Engineer: The target is a CerR family C-terminal domain-containing protein from Enterobacterales. Its site is a largely helical surface of hydrophobic and charged residues, and the binder is a 69-residue minibinder.

Target: REPLAPTEAYPLIHRQVIAPMHERLCRLLSAATGIDEHATRLVLHTHALIGEVLSFRVARETIRRQAGWQEIGESEAAQIAAVLSEHIEILVIGLRQRHGA

Starting binder: NDEFLEKVRAVVNAPDITEDESLSESVKIILKNLLSFPDLIYEFFRLNSVDGNDEDEVEEKVSKFVVYL

A model of the two together, with the target as the first chain:
Amino acid sequence: REPLAPTEAYPLIHRQVIAPMHERLCRLLSAATGIDEHATRLVLHTHALIGEVLSFRVARETIRRQAGWQEIGESEAAQIAAVLSEHIEILVIGLRQRHGA
Amino acid sequence: NDEFLEKVRAVVNAPDITEDESLSESVKIILKNLLSFPDLIYEFFRLNSVDGNDEDEVEEKVSKFVVYL
């Protein structure tokens, strides 16, 4: 069984995973803030959040060094999730203030 | 691959945030959905690899894809 080349795989994963998940996150953030889910600003905020979670998953060596961690186990992953949760909360509050005001 | 696509659909079609949702609950729902992103990307590349159990191969493919994004 031969794996797909990047030129074939990348459009497929975008259609099957990236686009629908991105759109789902836009809908959720829209519902939480009242901003139109298709507004460029909301789409960009959604994309930035996705970048944060991906950075913590694939670029682990830098954060391990900067946090002084020997490894990223359950405790460290929980600390990362807590920061992501805080970022989401701050973003929702800030967007509500800007939109609602 | 059909099983994978159903997993993606389950995440995408999960209940939305409602008017009655507290800020705290809204944040939890968004976080859960956000955390699914890397998990589904990794699963896709495990399915699209010669040996899906070769963590180094999968990690390399995901890392290259993320740079592309």

Analyst: Every structure and outcome here is a model's prediction, plausible but unconfirmed by measurement. Each trial modifies the parent sequence, meaning the best binder so far.

Engineer: What does glutamine in place of Ala14 do?

Analyst: It is predicted to be tolerated, without gain, so the parent sequence stays. Either loop residue hydrogen-bonds to target Arg24 through its backbone, which may explain the indifference.

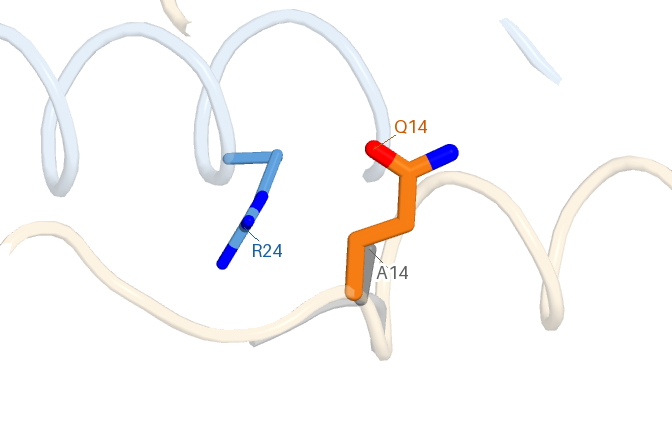
Glutamine in place of Ala14 beside target Arg24, with the old side chain gray, the new orange and the target blue. The close-ups each come from a single predicted structure, whose polar contacts are dashed; the description keeps to bonds found in a majority of the models.

Engineer: What about leucine in place of Asp16, methionine in place of Tyr42, and tyrosines in place of Phe37 and Val62?

Analyst: Together they are predicted to impair binding severely. Leu16 gives up the salt bridge to target Arg24, and Tyr37 brings a hydroxyl among hydrophobic residues while losing target Ile18. Met42 keeps target Arg57, and Tyr62 adds contacts around target Leu54. No single replacement can be blamed.

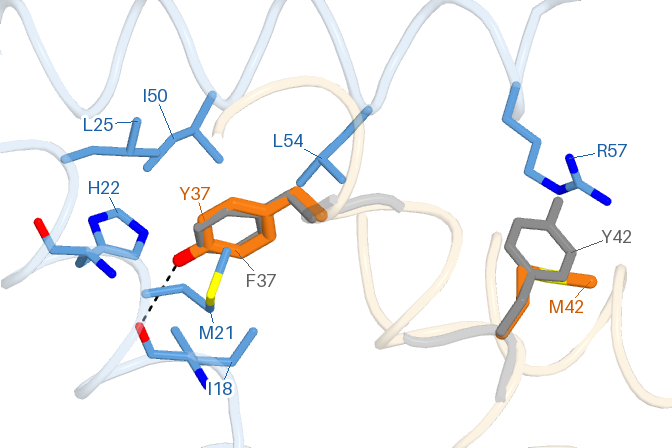
Tyrosine in place of Phe37 and methionine in place of Tyr42, near target Met21, Ile50 and Arg57.

Engineer: And glycine in place of Ala14?

Analyst: This is computed to be favorable and enters the parent sequence. The backbone hydrogen bond to target Arg24 persists, so contacts don't explain the gain. Glycine may let the loop turn more easily.

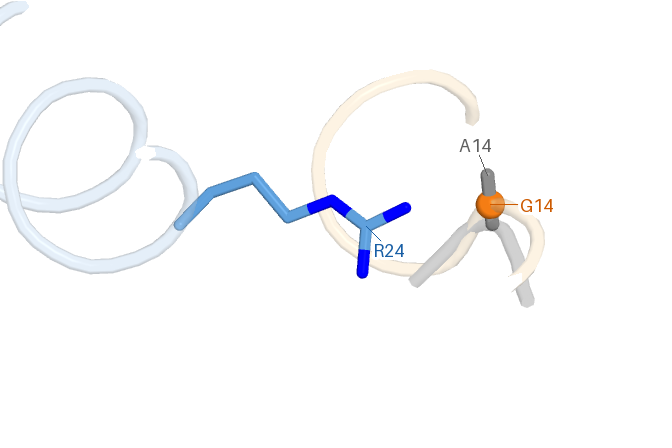
Glycine in place of Ala14, beside target Arg24.

Engineer: Isoleucine in place of Ser63?

Analyst: Predicted binding is essentially unchanged, and it isn't kept. Both residues only graze target Val58 from helix 3, so the extra hydrophobic surface probably finds little to cover.

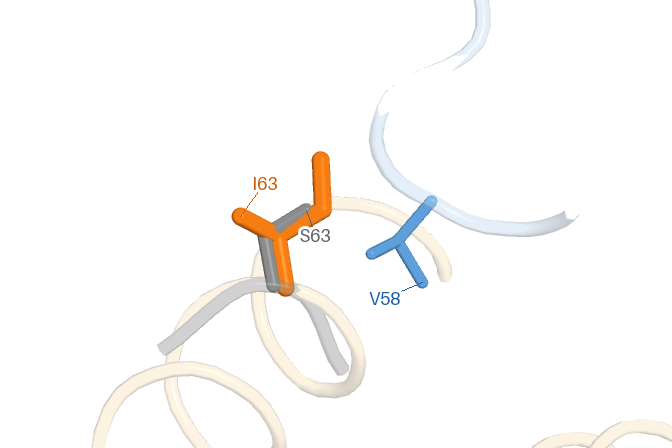
Isoleucine in place of Ser63, near target Val58.

Engineer: How does phenylalanine in place of Tyr42 fare?

Analyst: It comes out level in silico, so tyrosine stays. Either ring on helix 2 rests against target Arg57, suggesting the hydroxyl adds little here.

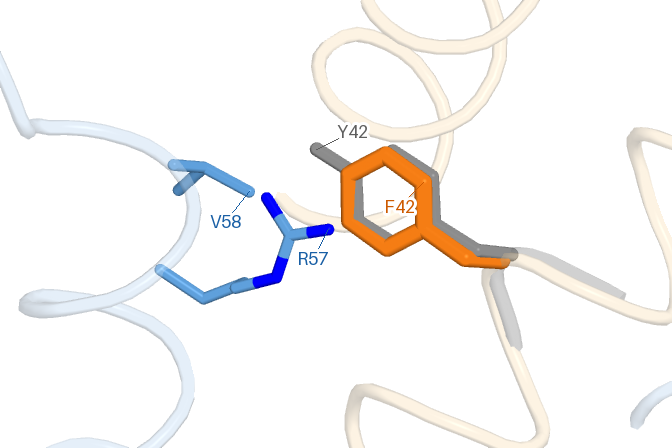
Phenylalanine in place of Tyr42, with target Arg57 and Val58.

Engineer: Asparagine in place of Val8?

Analyst: That variant is much less likely to bind, by the model. Valine on helix 1 brushes target Gln16 and Val17, while asparagine hydrogen-bonds to the Gln16 backbone. Helix 2 loses contacts too, so the polar group may disturb how the binder's helices sit together.

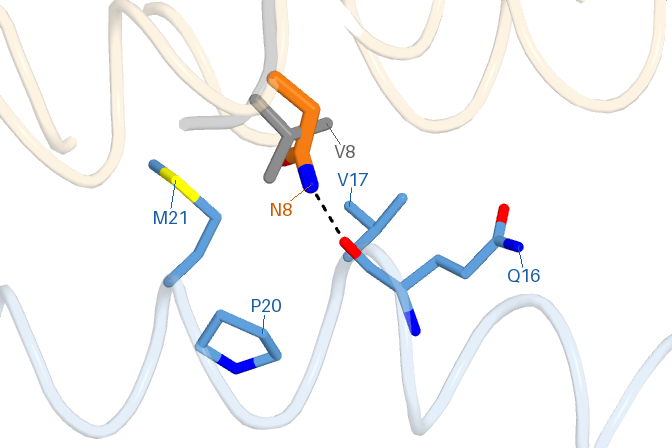
Asparagine in place of Val8, near target Gln16 and Val17.

Engineer: Tyrosine in place of Leu23?

Analyst: It is predicted to be very damaging. Leucine, early in helix 2, nestles against target Glu89, Val92 and Ile93. Tyrosine trades the latter two for target Ser85, and helix 1 moves to different target residues. The larger ring probably fits this patch poorly.

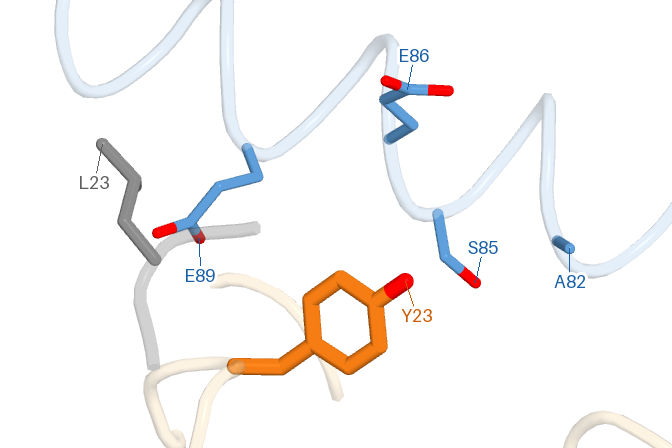
Tyrosine in place of Leu23 near target Ser85 and Glu89, with the old binder laid onto the new pose.

Engineer: Take tryptophans in place of Val12 and Asn48, phenylalanine in place of Leu31, and tyrosine in place of Leu69.

Analyst: The set underperforms badly in silico. Trp12 and Tyr69 add hydrogen bonds to the target's Pro20 backbone and His47, Phe31 adds target Ala81 and Ser85, and Trp48 trades target Leu4 for Leu12. But binder Ile30 loses target Leu28 and Leu29, so the combined bulk may displace existing packing.

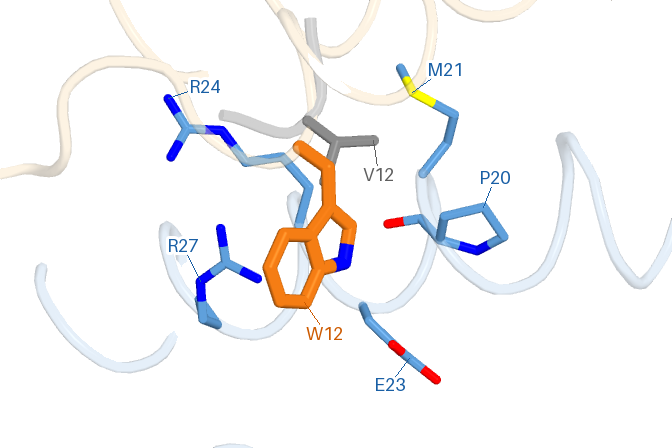
Tryptophan in place of Val12, near target Pro20 and Arg27.

Engineer: What of glutamates in place of Lys28 and Lys64, aspartate in place of Asn33, and serine in place of Tyr42?

Analyst: This trial is computed to be unfavorable. Asp33 forms a salt bridge with target Arg24 and Ser42 a hydrogen bond with target Arg57, while the glutamates hardly reach the target. Helix 2 loses contacts with target Ile18, Leu25 and Leu29, which may outweigh the polar gains.

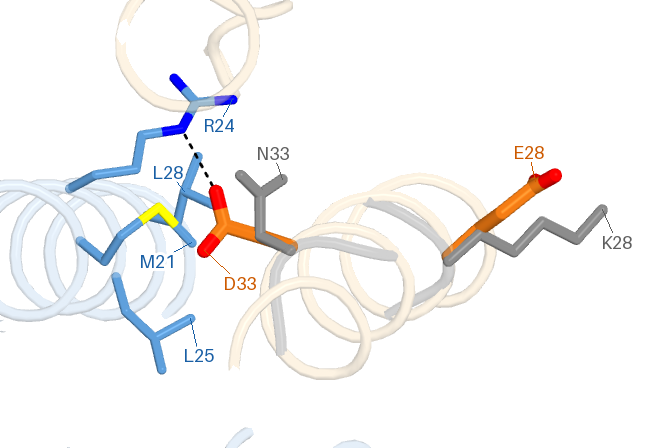
Aspartate in place of Asn33 and glutamate in place of Lys28, with target Arg24, Leu25 and Leu28.

Engineer: Glycine in place of Phe37?

Analyst: Binding is predicted to be greatly impaired. From the middle of helix 2, the ring reaches target Ile18, Met21, His22, Leu25 and Ile50. Glycine retains only a faint contact with Met21, presumably leaving a cavity, and helix 1 relocates.

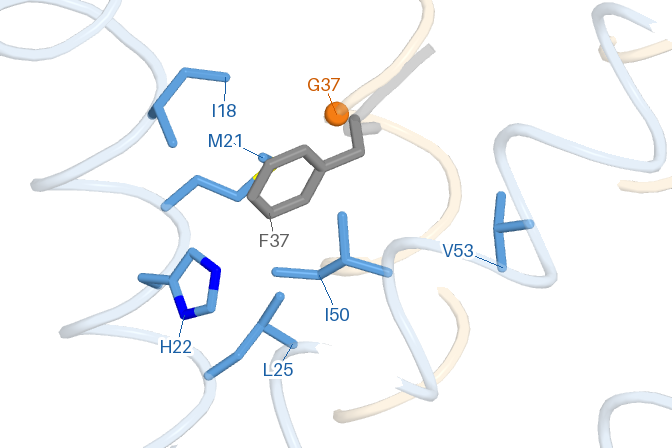
Glycine in place of Phe37, near target Met21, Leu25 and Ile50.

Engineer: Tryptophan in place of Ile41?

Analyst: By the model, it is less likely to bind. Both residues meet target Ile13, Ile18 and Leu54, but binder Phe37, a helical turn away, loses target His22 and Leu25. The indole may crowd its neighbor.

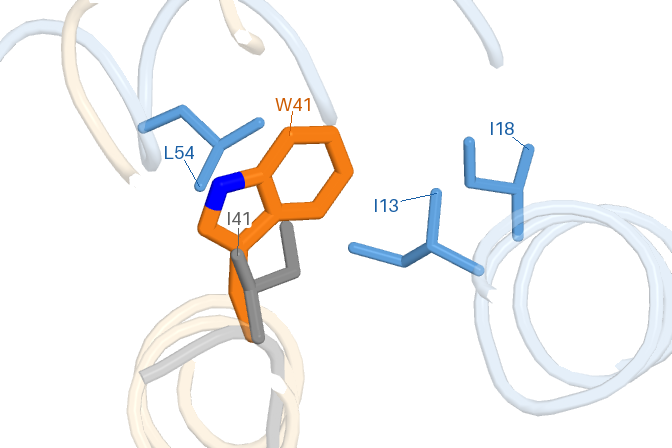
Tryptophan in place of Ile41, among target Ile13, Ile18 and Leu54.

Engineer: How about leucines in place of Val27 and Tyr42, aspartate in place of Leu35, and tyrosine in place of Asp39?

Analyst: These helix 2 replacements are computed to be strongly unfavorable. Leu27 shifts from target Ser85 toward Val92, and Leu42 stays against target Arg57. Tyr39 forfeits the salt bridge to that arginine, while Asp35 puts a charge where leucine skimmed target Val53 and Leu84. Either might contribute, but neither is isolated.

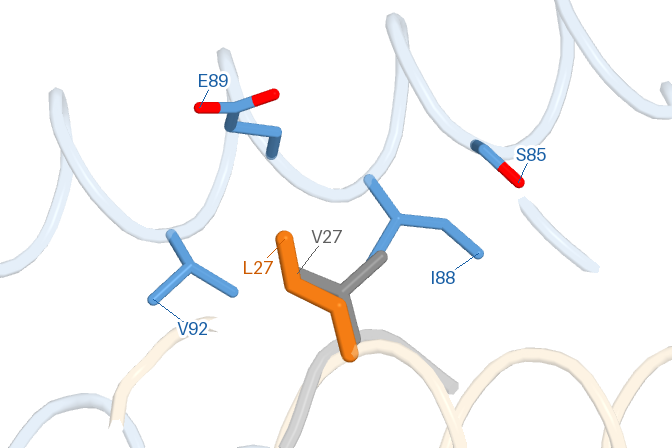
Leucine in place of Val27, near target Ile88, Glu89 and Val92.

Engineer: And histidine in place of Val27, tyrosines in place of Ile30 and Phe37, and lysine in place of Pro38?

Analyst: The combination is predicted to be highly damaging. The model cannot place this binder reliably, so its contacts are unknown. The old residues cover hydrophobic surface including target Leu28, Ile50, Val53 and Ile88, which plausibly suits larger, more polar groups poorly.

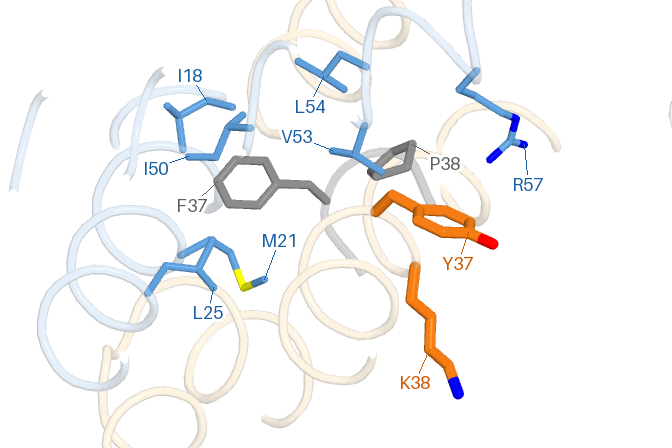
Tyrosine in place of Phe37 and lysine in place of Pro38 near target Ile50 and Arg57, with the variant laid onto the earlier design's pose.

Engineer: Alanine in place of Phe44?

Analyst: It underperforms in silico. The ring, late in helix 2, covers target Leu12 and Ile13, whereas alanine reaches only Ile13. Binder Ile41 also loses that isoleucine, so reduced hydrophobic burial is a likely cause.

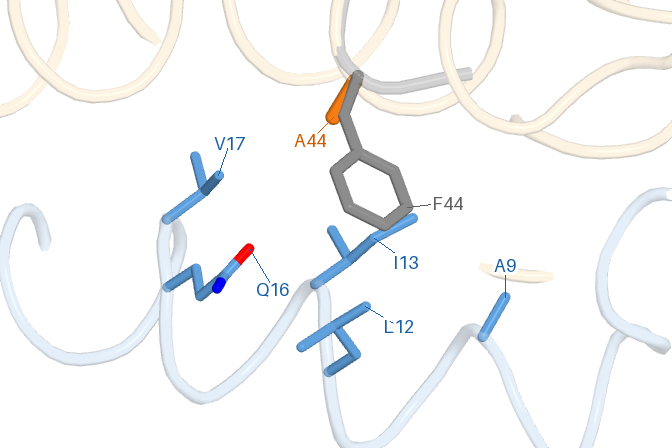
Alanine in place of Phe44, near target Leu12 and Ile13.

Engineer: Leucine in place of Phe37?

Analyst: It is predicted to improve binding and joins Gly14 in the parent sequence. Leucine keeps only target Met21 and Ile50, while binder Val11 and Asn33 gain hydrogen bonds to target Arg24. Given the glycine result, the position seems to need a hydrophobic side chain, though one smaller than phenylalanine may fit more comfortably.

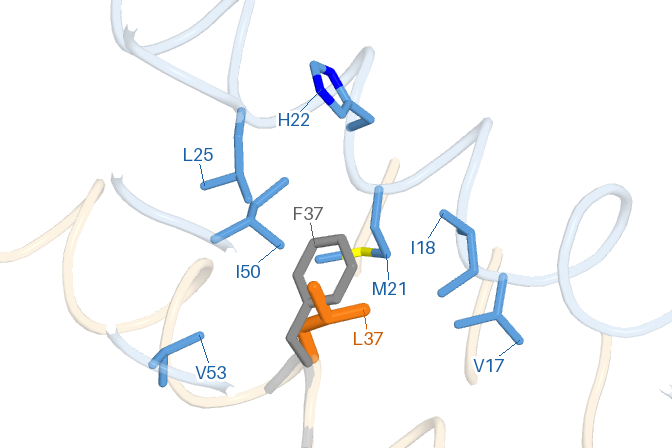
Leucine in place of Phe37, near target Met21 and Ile50.

Engineer: What about leucine in place of Val12, serines in place of Pro38 and Val50, and asparagine in place of Glu59?

Analyst: The set is predicted to be advantageous, and all are kept. Binder Leu12 extends its packing from target Pro20 to Met21 and Arg24. Ser38 exchanges proline's nonpolar contacts for a hydrogen bond to target Arg57, and may relieve strain in helix 2. Asn59 loses a salt bridge to that arginine as binder Asp39 forms one, and loop residue Ser50 still touches target Pro3. The credit can't be divided.

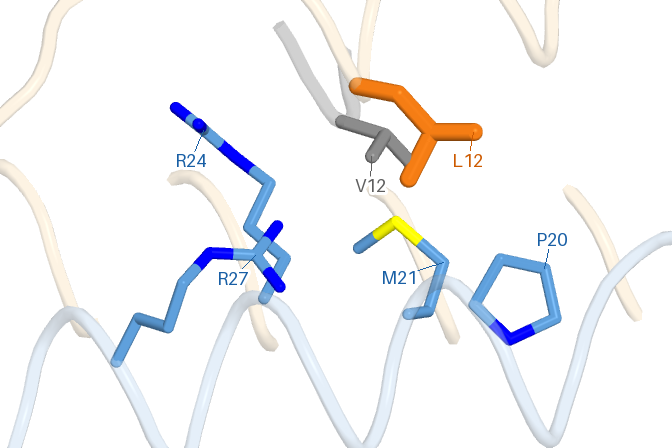
Leucine in place of Val12, near target Pro20, Met21 and Arg24.

Engineer: Which design is best overall?

Analyst: That one, carrying Leu12, Gly14, Leu37, Ser38, Ser50 and Asn59. It far outperforms the starting binder in silico, with a confidently predicted interface.

Final binder: NDEFLEKVRAVLNGPDITEDESLSESVKIILKNLLSLSDLIYEFFRLNSSDGNDEDEVNEKVSKFVVYL

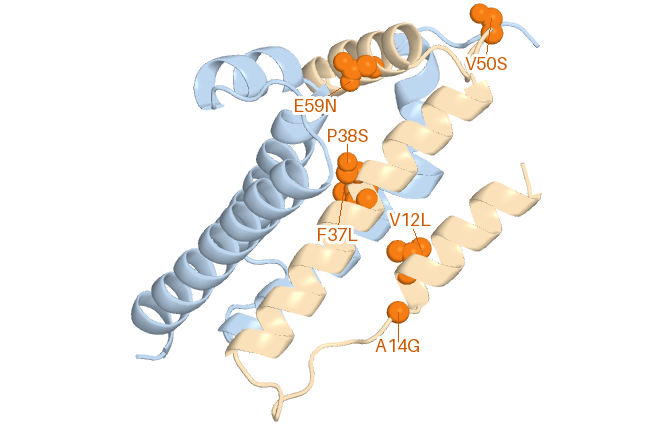
The final complex, with the target pale blue, the binder pale orange and side chains that differ from the start as orange spheres.

Engineer: So what does this target want from a binder?

Analyst: The predictions favor a long hydrophobic face on helix 2. Binder Leu23, Val27, Ile30, Leu31 and Leu34 supply aliphatic side chains to the surface around target Leu28, Ile88 and Val92. Binder Leu37 and Ile41 suit medium-sized hydrophobic groups, while position 44 does better with a ring than with alanine. Helix 3 adds the rings of Phe65 and Tyr68 against target Tyr10.

They also favor polar partners for the target's arginines: the backbone around binder Gly14, plus Asp16 and Asn33, for Arg24, and binder Ser38 and Asp39 for Arg57. They argue against a bulky aromatic at binder position 23 or 41, stripping the side chain at 37 or 44, asparagine at 8, and gaining polar bonds at the expense of hydrophobic packing.